# Fitting a minibinder to a helical patch on a nuclease-like protein

How can a small protein cover exposed hydrocarbon without leaving nearby polar groups stripped of both water and partners? This site poses that problem: it is a largely helical patch of aliphatic and aromatic side chains, flanked by glutamates. It belongs to a Phage-Barnase-EndoU-ColicinE5/D-RelE like nuclease 2 domain-containing protein from the TACK group.

Target sequence: MPFVFETAAYDGKIIRLTETQWLHVVFFHPELEGEQKKMKEVLENPEIVVRGATEDTKICYKFYPSTPVASKYLAVVVKVLDREGFIVTSYFTEGVRRGEVLWRKTAS

Starting binder, 77 residues: SEEEKRKARERIARIRLRTLAELLERKEAPFRSHEDAIEALGLSRSTKERLKRLLERFFNGSEDWQDGFAAAIKAVL

Folding the sequences together gives this model.
Amino acid sequence: MPFVFETAAYDGKIIRLTETQWLHVVFFHPELEGEQKKMKEVLENPEIVVRGATEDTKICYKFYPSTPVASKYLAVVVKVLDREGFIVTSYFTEGVRRGEVLWRKTAS
Amino acid sequence: SEEEKRKARERIARIRLRTLAELLERKEAPFRSHEDAIEALGLSRSTKERLKRLLERFFNGSEDWQDGFAAAIKAVL
């Protein structure tokens, strides 16, 4: 299955984005067309990671001062399985989801 | 401005239609029928009517609704 990208995330797990999943992301969030490089950056260097809607999902966030919309955070939702994971969805947002903080970038 | 807003809406609609056509060709669209997809797309009345008329043409030439719908979308684009 062809991948748009795969990368080692902030925690060392290999996260993948398939072509089909990319099409689904763009269909539901058209403002993300052309932003797949940012999605990769968010996984590699998030500012904060929180638990998603289920125990095996988490949401990585990074701030971007210039985006195609007013919202400045890029959220990347991943489903994590044993040794790997995949992107479920992504979207620009104004704030971080409330809930369990799994990881936070240190100031230094 | 109103022109910038209109252009943005048109760009968004075009992106969504193009990506849906690709998903339909792969048989991986997130809809069970063309009726559900049309309602979800948020199309203008004129575009919706044009697409429905094109669907009538392409359904008679296709045995798979996803293939017919993809063809109709490409004709609108």

All structures and binding outcomes here are computational estimates, and none has been measured. Each candidate is made from, and compared with, the current lead, which is initially the starting binder. Every replacement is in the binder.

## 1. Position 15

The first candidate has tyrosine in place of Ile15, a first-helix residue lying against target Pro30 and Glu33. Predicted binding is much weaker, and no reliable arrangement of the complex emerges. A long, rigid aromatic side chain may not fit where a compact branched one does.

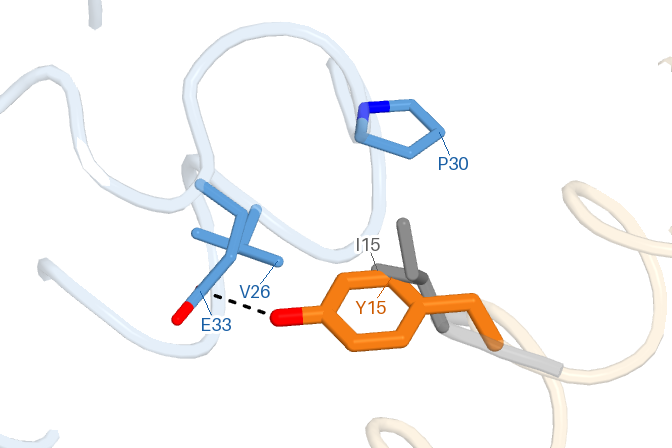
Tyrosine in place of Ile15 near target Val26, Pro30 and Glu33, with the old side chain gray, the new one orange and target residues blue. In every panel, a dashed line is a polar contact in that particular model; a bond that most other predictions lack is treated as absent in the text.

## 2. Positions 16, 18 and 23

The first helix receives glutamine in place of Arg16, lysine in place of Arg18 and serine in place of Leu23. Arg16 hydrogen-bonds to the backbone of target Phe27 and rests against that residue and target Pro30. Arg18 forms a salt bridge with target Glu33, while binder Leu23 meets target Leu23 and His24.

The predicted effect is strongly negative, and the binder's placement becomes uncertain. Lysine keeps the charge, whereas glutamine shortens the reach and serine gives up nonpolar surface, but their effects cannot be separated.

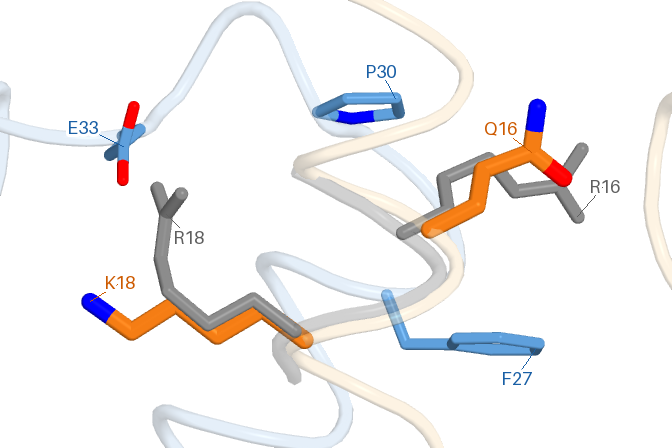
Glutamine in place of Arg16 and lysine in place of Arg18, overlaid on the earlier pose with target Phe27, Pro30 and Glu33.

## 3. Position 16

Glutamate in place of Arg16 alters only the residue that spans target Phe27 and Pro30. Predicted binding is greatly reduced, with no dependable model of the complex. Arginine can lay its long chain along a surface while donating a hydrogen bond to a backbone carbonyl. Glutamate is shorter and cannot donate that bond, which probably explains the loss.

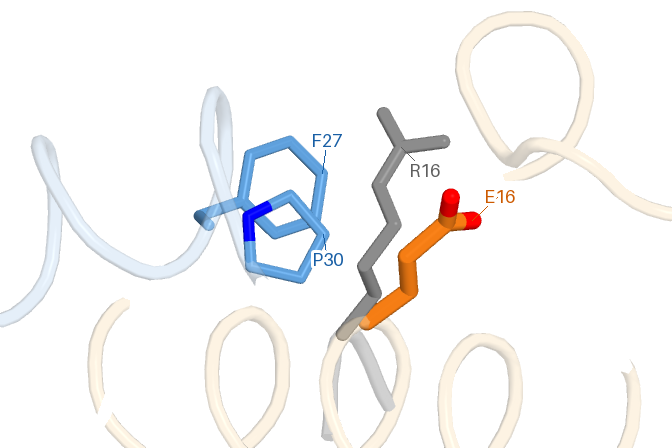
Glutamate in place of Arg16, overlaid on the earlier pose with target Phe27 and Pro30.

## 4. Position 20

This candidate puts lysine in place of Leu20, which touches target Phe27 from the first helix. Predicted binding is far weaker, and the complex is poorly defined. A likely reason is that lysine brings a charge that needs water into a nonpolar contact.

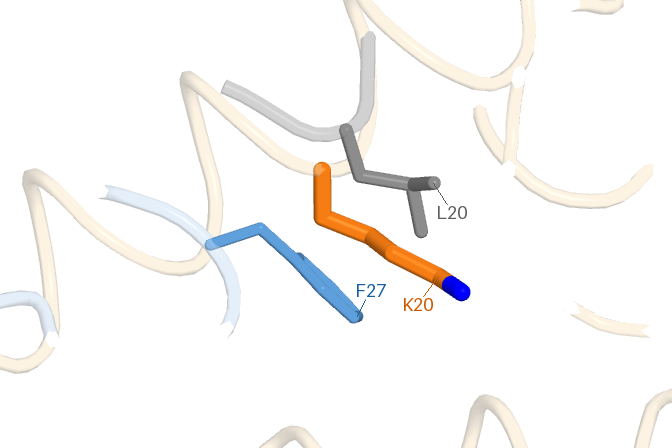
Lysine in place of Leu20 beside target Phe27.

## 5. Position 41

Leu41 reaches the same target Phe27 from the second helix. With glutamine in place of Leu41, the predicted effect is strongly negative, and no trustworthy pose is found. The two side chains are similar in size, so the cost plausibly comes from putting a polar amide against the ring.

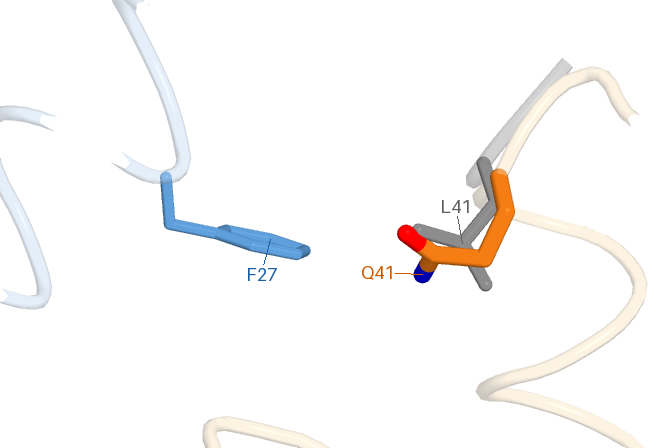
Glutamine in place of Leu41 beside target Phe27.

## 6. Position 30

Alanine in place of binder Pro30 changes a loop residue that nestles against target His24 and Phe28. Predicted binding is weaker. Alanine only grazes His24 and loses Phe28, suggesting that the proline ring supplies useful contact surface and perhaps also stiffens the loop.

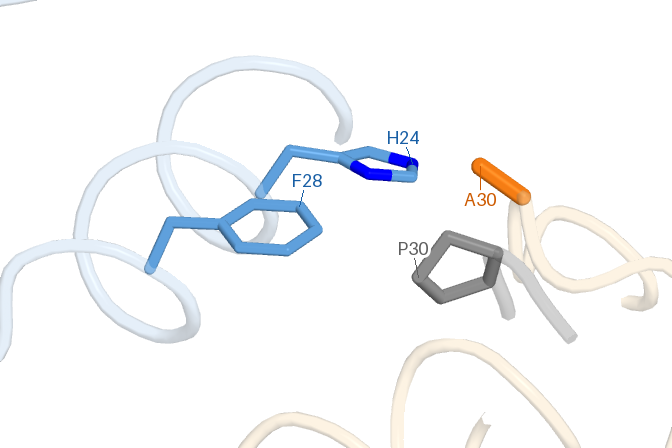
Alanine in place of binder Pro30 near target His24 and Phe28.

## 7. Position 34

Next comes glutamate in place of His34, a second-helix residue with no lasting target contact. Predicted binding is improved, and this candidate becomes the current lead.

Glu34 also stays clear of the target, but binder Ala40 now touches target Phe27. Glutamate often stabilizes the beginning of a helix, so it may help seat this one, although the contacts do not establish that.

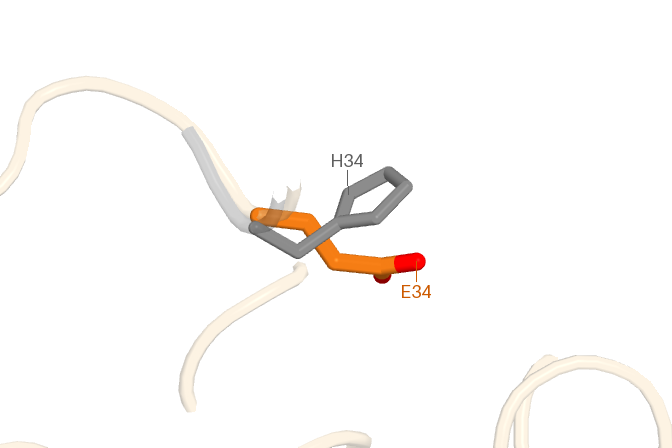
Glutamate in place of His34, with no target residue close enough to draw.

## 8. Positions 21, 58 and 64

The candidate combines leucine in place of Ala21 in the first helix, alanine in place of Phe58 in the third, and asparagine in place of Asp64 in a loop. None of the old residues consistently touches the target.

The predicted effect is positive, and all three replacements join Glu34 in the current lead. The new residues make no steady target contact either, so the contacts leave the gain unexplained, and no single replacement can take the credit.

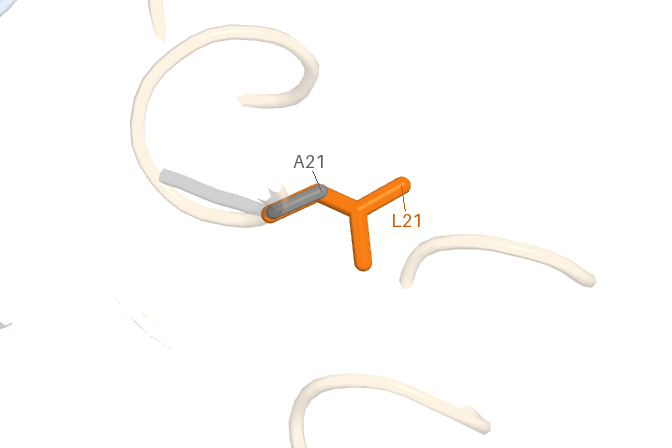
Leucine in place of Ala21, with no target residue close enough to draw.

## 9. Position 41

Valine in place of Leu41 shortens a side chain that meets target Phe27. Predicted binding is reduced, so leucine stays. Valine still reaches the ring, but it probably fills the space less well, and its branching near the backbone is less suited to a helix.

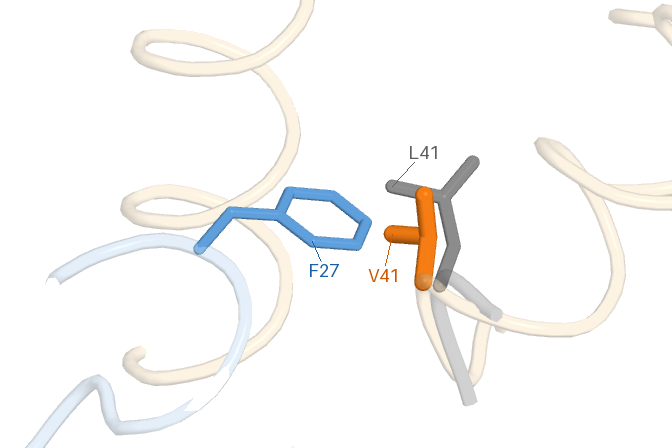
Valine in place of Leu41 beside target Phe27.

## 10. Position 41

Phenylalanine in place of Leu41 offers target Phe27 an aromatic neighbor. Predicted binding is much weaker, and the binder has no convincing placement. Taken with glutamine and valine, this suggests that the position needs leucine's shape as well as its nonpolar character.

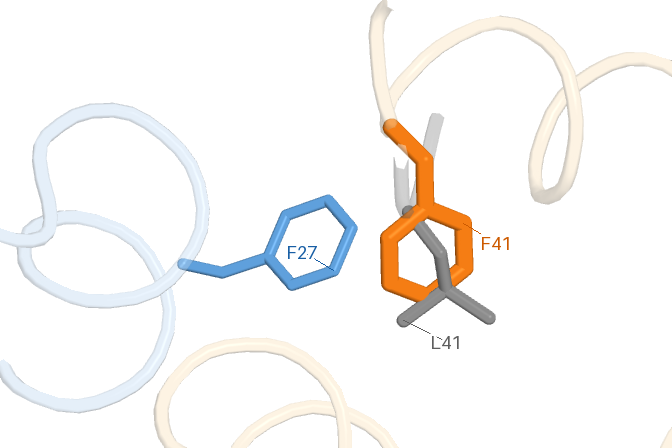
Phenylalanine in place of Leu41 beside target Phe27.

## 11. Positions 11, 19 and 22

The first helix now carries alanine in place of Arg11, valine in place of Thr19 and lysine in place of Glu22. In the current lead, Arg11 forms a salt bridge with target Glu33, Thr19 touches target Leu23 and Phe27, and Glu22 lies against target Leu23.

The predicted effect is negative. Ala11 loses the salt bridge, Val19 keeps threonine's contacts and adds target Val26, and Lys22 still meets target Leu23. Binder Arg26 leaves target Leu23 and gains a hydrogen bond to target Thr20. The missing salt bridge is a plausible cause, though this combination cannot isolate it.

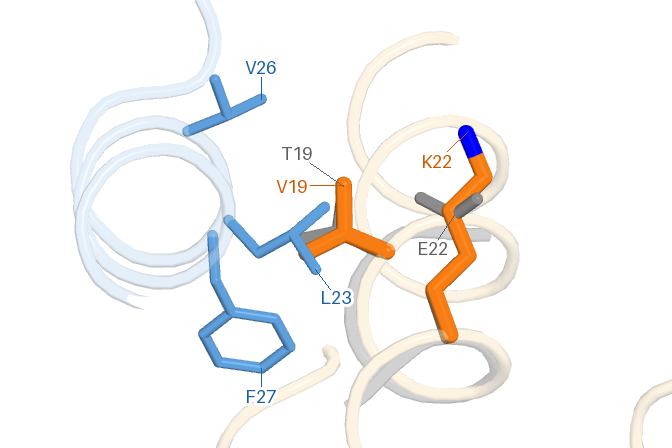
Valine in place of Thr19 and lysine in place of Glu22, with target Leu23, Val26 and Phe27.

## 12. Position 59

Glutamate in place of Phe59 changes a third-helix residue that has no persistent target contact. Predicted binding is essentially unchanged, and the current lead stays. Glu59 is also outside the interface, which may be why so large a chemical change matters so little.

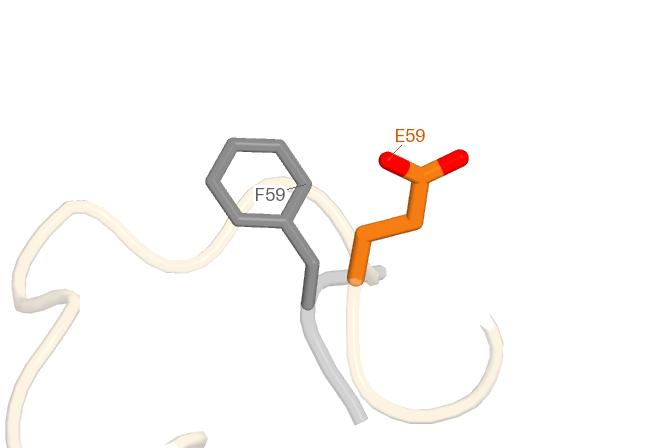
Glutamate in place of Phe59, with no target residue close enough to draw.

## 13. Positions 19, 22 and 52

This candidate has serine in place of Thr19, lysine in place of Glu22 and glutamate in place of Lys52. Thr19 and Glu22 both meet target Leu23, and Thr19 also meets Phe27. Lys52, in the third helix, has no regular target partner.

The predicted effect is about neutral, and nothing is carried forward. Ser19 keeps the Phe27 contact and hydrogen-bonds to the backbone of target Leu23, perhaps offsetting the lost methyl group. Lys22 still touches target Leu23, while Glu52 remains uninvolved.

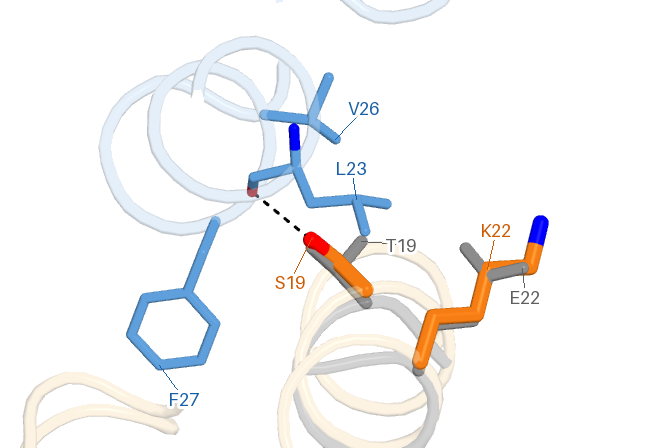
Serine in place of Thr19 and lysine in place of Glu22, with target Leu23, Val26 and Phe27.

## 14. Position 31

Tyrosine in place of Phe31 adds a hydroxyl to a loop residue resting against target Phe27 and Phe28. Predicted binding is sharply reduced, and the model no longer settles on a reliable complex. This cluster of rings may offer the hydroxyl neither room nor a hydrogen-bond partner.

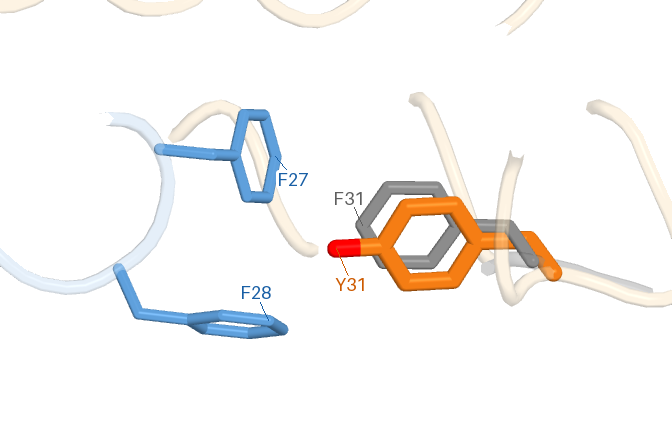
Tyrosine in place of Phe31 near target Phe27 and Phe28.

## 15. Position 23

Here histidine stands in place of binder Leu23, which contacts target Leu23 and His24. The predicted effect is strongly negative, leaving the pose in doubt. A flat, polar ring is probably a poor substitute for branched hydrocarbon, a reading that also fits the serine-containing candidate 2.

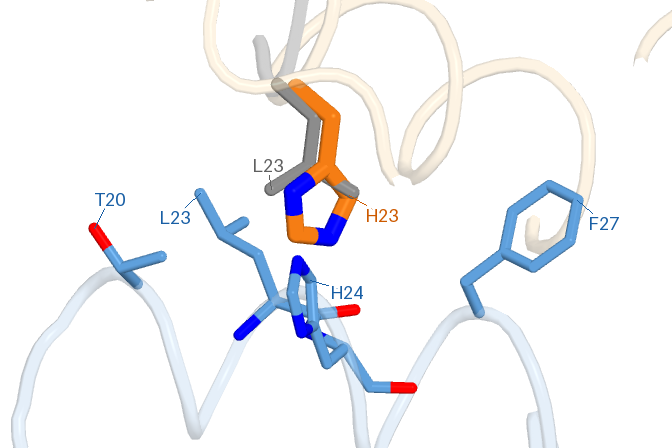
Histidine in place of binder Leu23, overlaid on the earlier pose with target Thr20, Leu23, His24 and Phe27.

## 16. Positions 15, 16 and 19

The replacements are alanine in place of Ile15, methionine in place of Arg16 and valine in place of Thr19. Between them, the old residues cover target Leu23, Phe27, Pro30 and Glu33, with Arg16 bonded to the Phe27 backbone.

Predicted binding is far weaker. The binder adopts a different pose, in which none of the new residues holds a steady target contact. Losing isoleucine's bulk and arginine's hydrogen bond together may unseat the helix, but the individual effects are unknown.

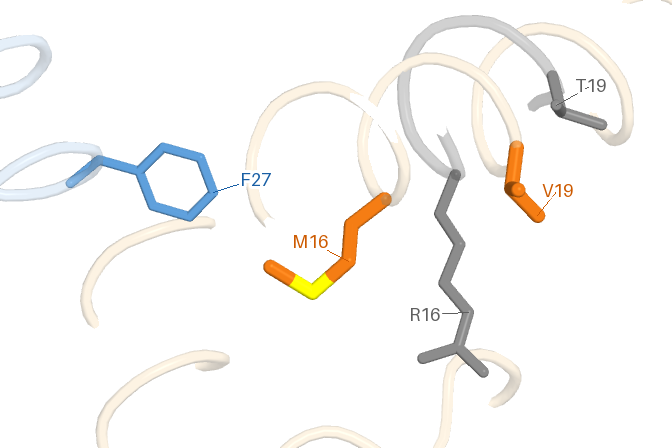
Methionine in place of Arg16 and valine in place of Thr19 near target Phe27, with the old binder overlaid on the new pose.

## 17. Position 22

Lysine in place of Glu22, beside target Leu23, is now made alone. Predicted binding is effectively unchanged, so the current lead is kept. Lysine preserves the contact, while binder Arg26 again trades its contact with target Leu23 for a hydrogen bond to target Thr20.

Position 22 probably contributes through the hydrocarbon stem that both side chains share. The loss in candidate 11 therefore more likely involves position 11 or 19.

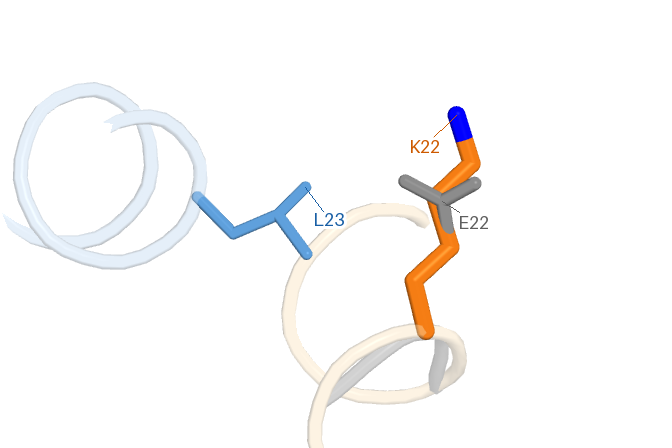
Lysine in place of Glu22 beside target Leu23.

## 18. Position 11

Glutamate in place of Arg11 reverses the charge of the residue paired with target Glu33. Predicted binding is weaker. Glu11 makes no steady target contact, and since alanine also lost this pairing, the missing salt bridge offers a likely explanation for both results.

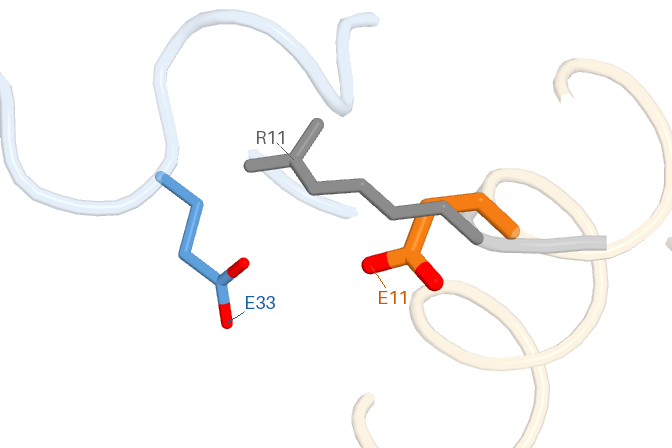
Glutamate in place of Arg11 near target Glu33.

## 19. Positions 13, 15 and 28

This candidate has glutamate in place of Ala13, arginine in place of Ile15 and glycine in place of Glu28. Ala13 lies away from the target on the first helix, while Ile15 meets target Pro30 and Glu33. In the loop, Glu28 touches target Thr20 and makes a backbone hydrogen bond to target His24.

Predicted binding is greatly reduced, with no credible pose. Arginine may fit position 15 poorly, and glycine may loosen the loop, but neither can be singled out.

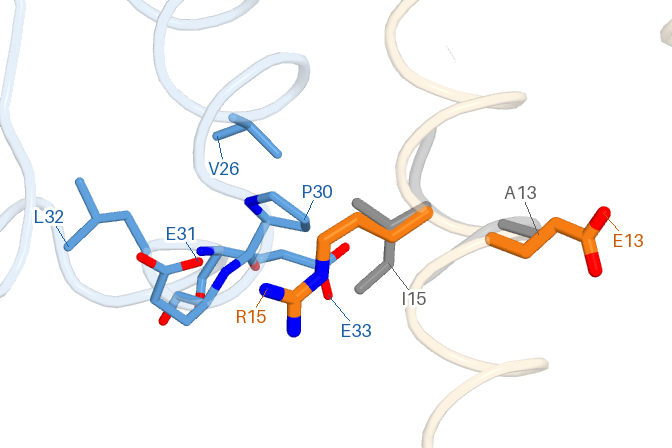
Arginine in place of Ile15 and glutamate in place of Ala13, overlaid on the earlier pose with target Val26, Pro30, Glu31, Leu32 and Glu33.

## The resulting design

Candidate 8 is the best design overall, with a confidently modelled interface and stronger predicted binding than the starting binder. It carries Leu21, Glu34, Ala58 and Asn64, none of which steadily touches the target.

Final sequence: SEEEKRKARERIARIRLRTLLELLERKEAPFRSEEDAIEALGLSRSTKERLKRLLERAFNGSENWQDGFAAAIKAVL

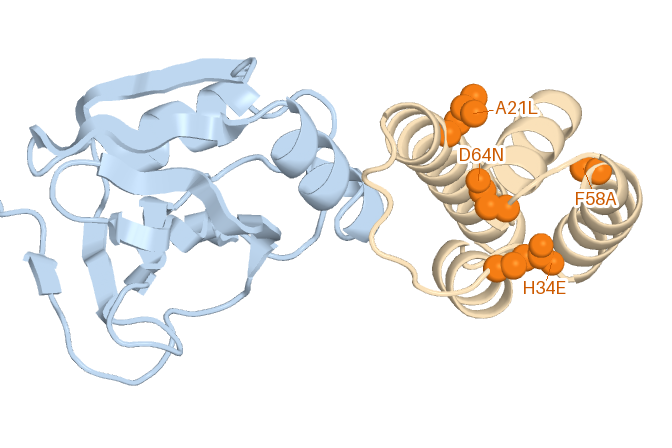
The final complex, with the target pale blue, the binder pale orange and side chains that differ from the start as orange spheres.

## What this target wants from a binder

The predictions favor a closely fitted nonpolar enclosure for target Phe27, built from binder Leu20, Phe31 and Leu41, with Thr19 and Ala40 alongside. Binder Ile12 and Ile15 cover target Pro30, binder Leu23 meets target Leu23 and His24, and binder Pro30 rests against target His24 and Phe28.

Among polar contacts, the predictions favor arginine at position 16 for the Phe27 backbone and at position 11 for target Glu33. The model also retains a salt bridge from binder Arg26 to target Glu19 and a backbone hydrogen bond from binder Glu28 to target His24, though neither is tested alone. Position 22 accepts either charge, and position 19 appears to tolerate serine.

The predictions argue against polar or charged groups at positions 20, 23, 31 and 41, aromatic rings at 15 and 41, smaller residues at 30 and 41, and acidic residues at 11 and 16. They favor preserving this contact surface and seeking gains in the surrounding scaffold.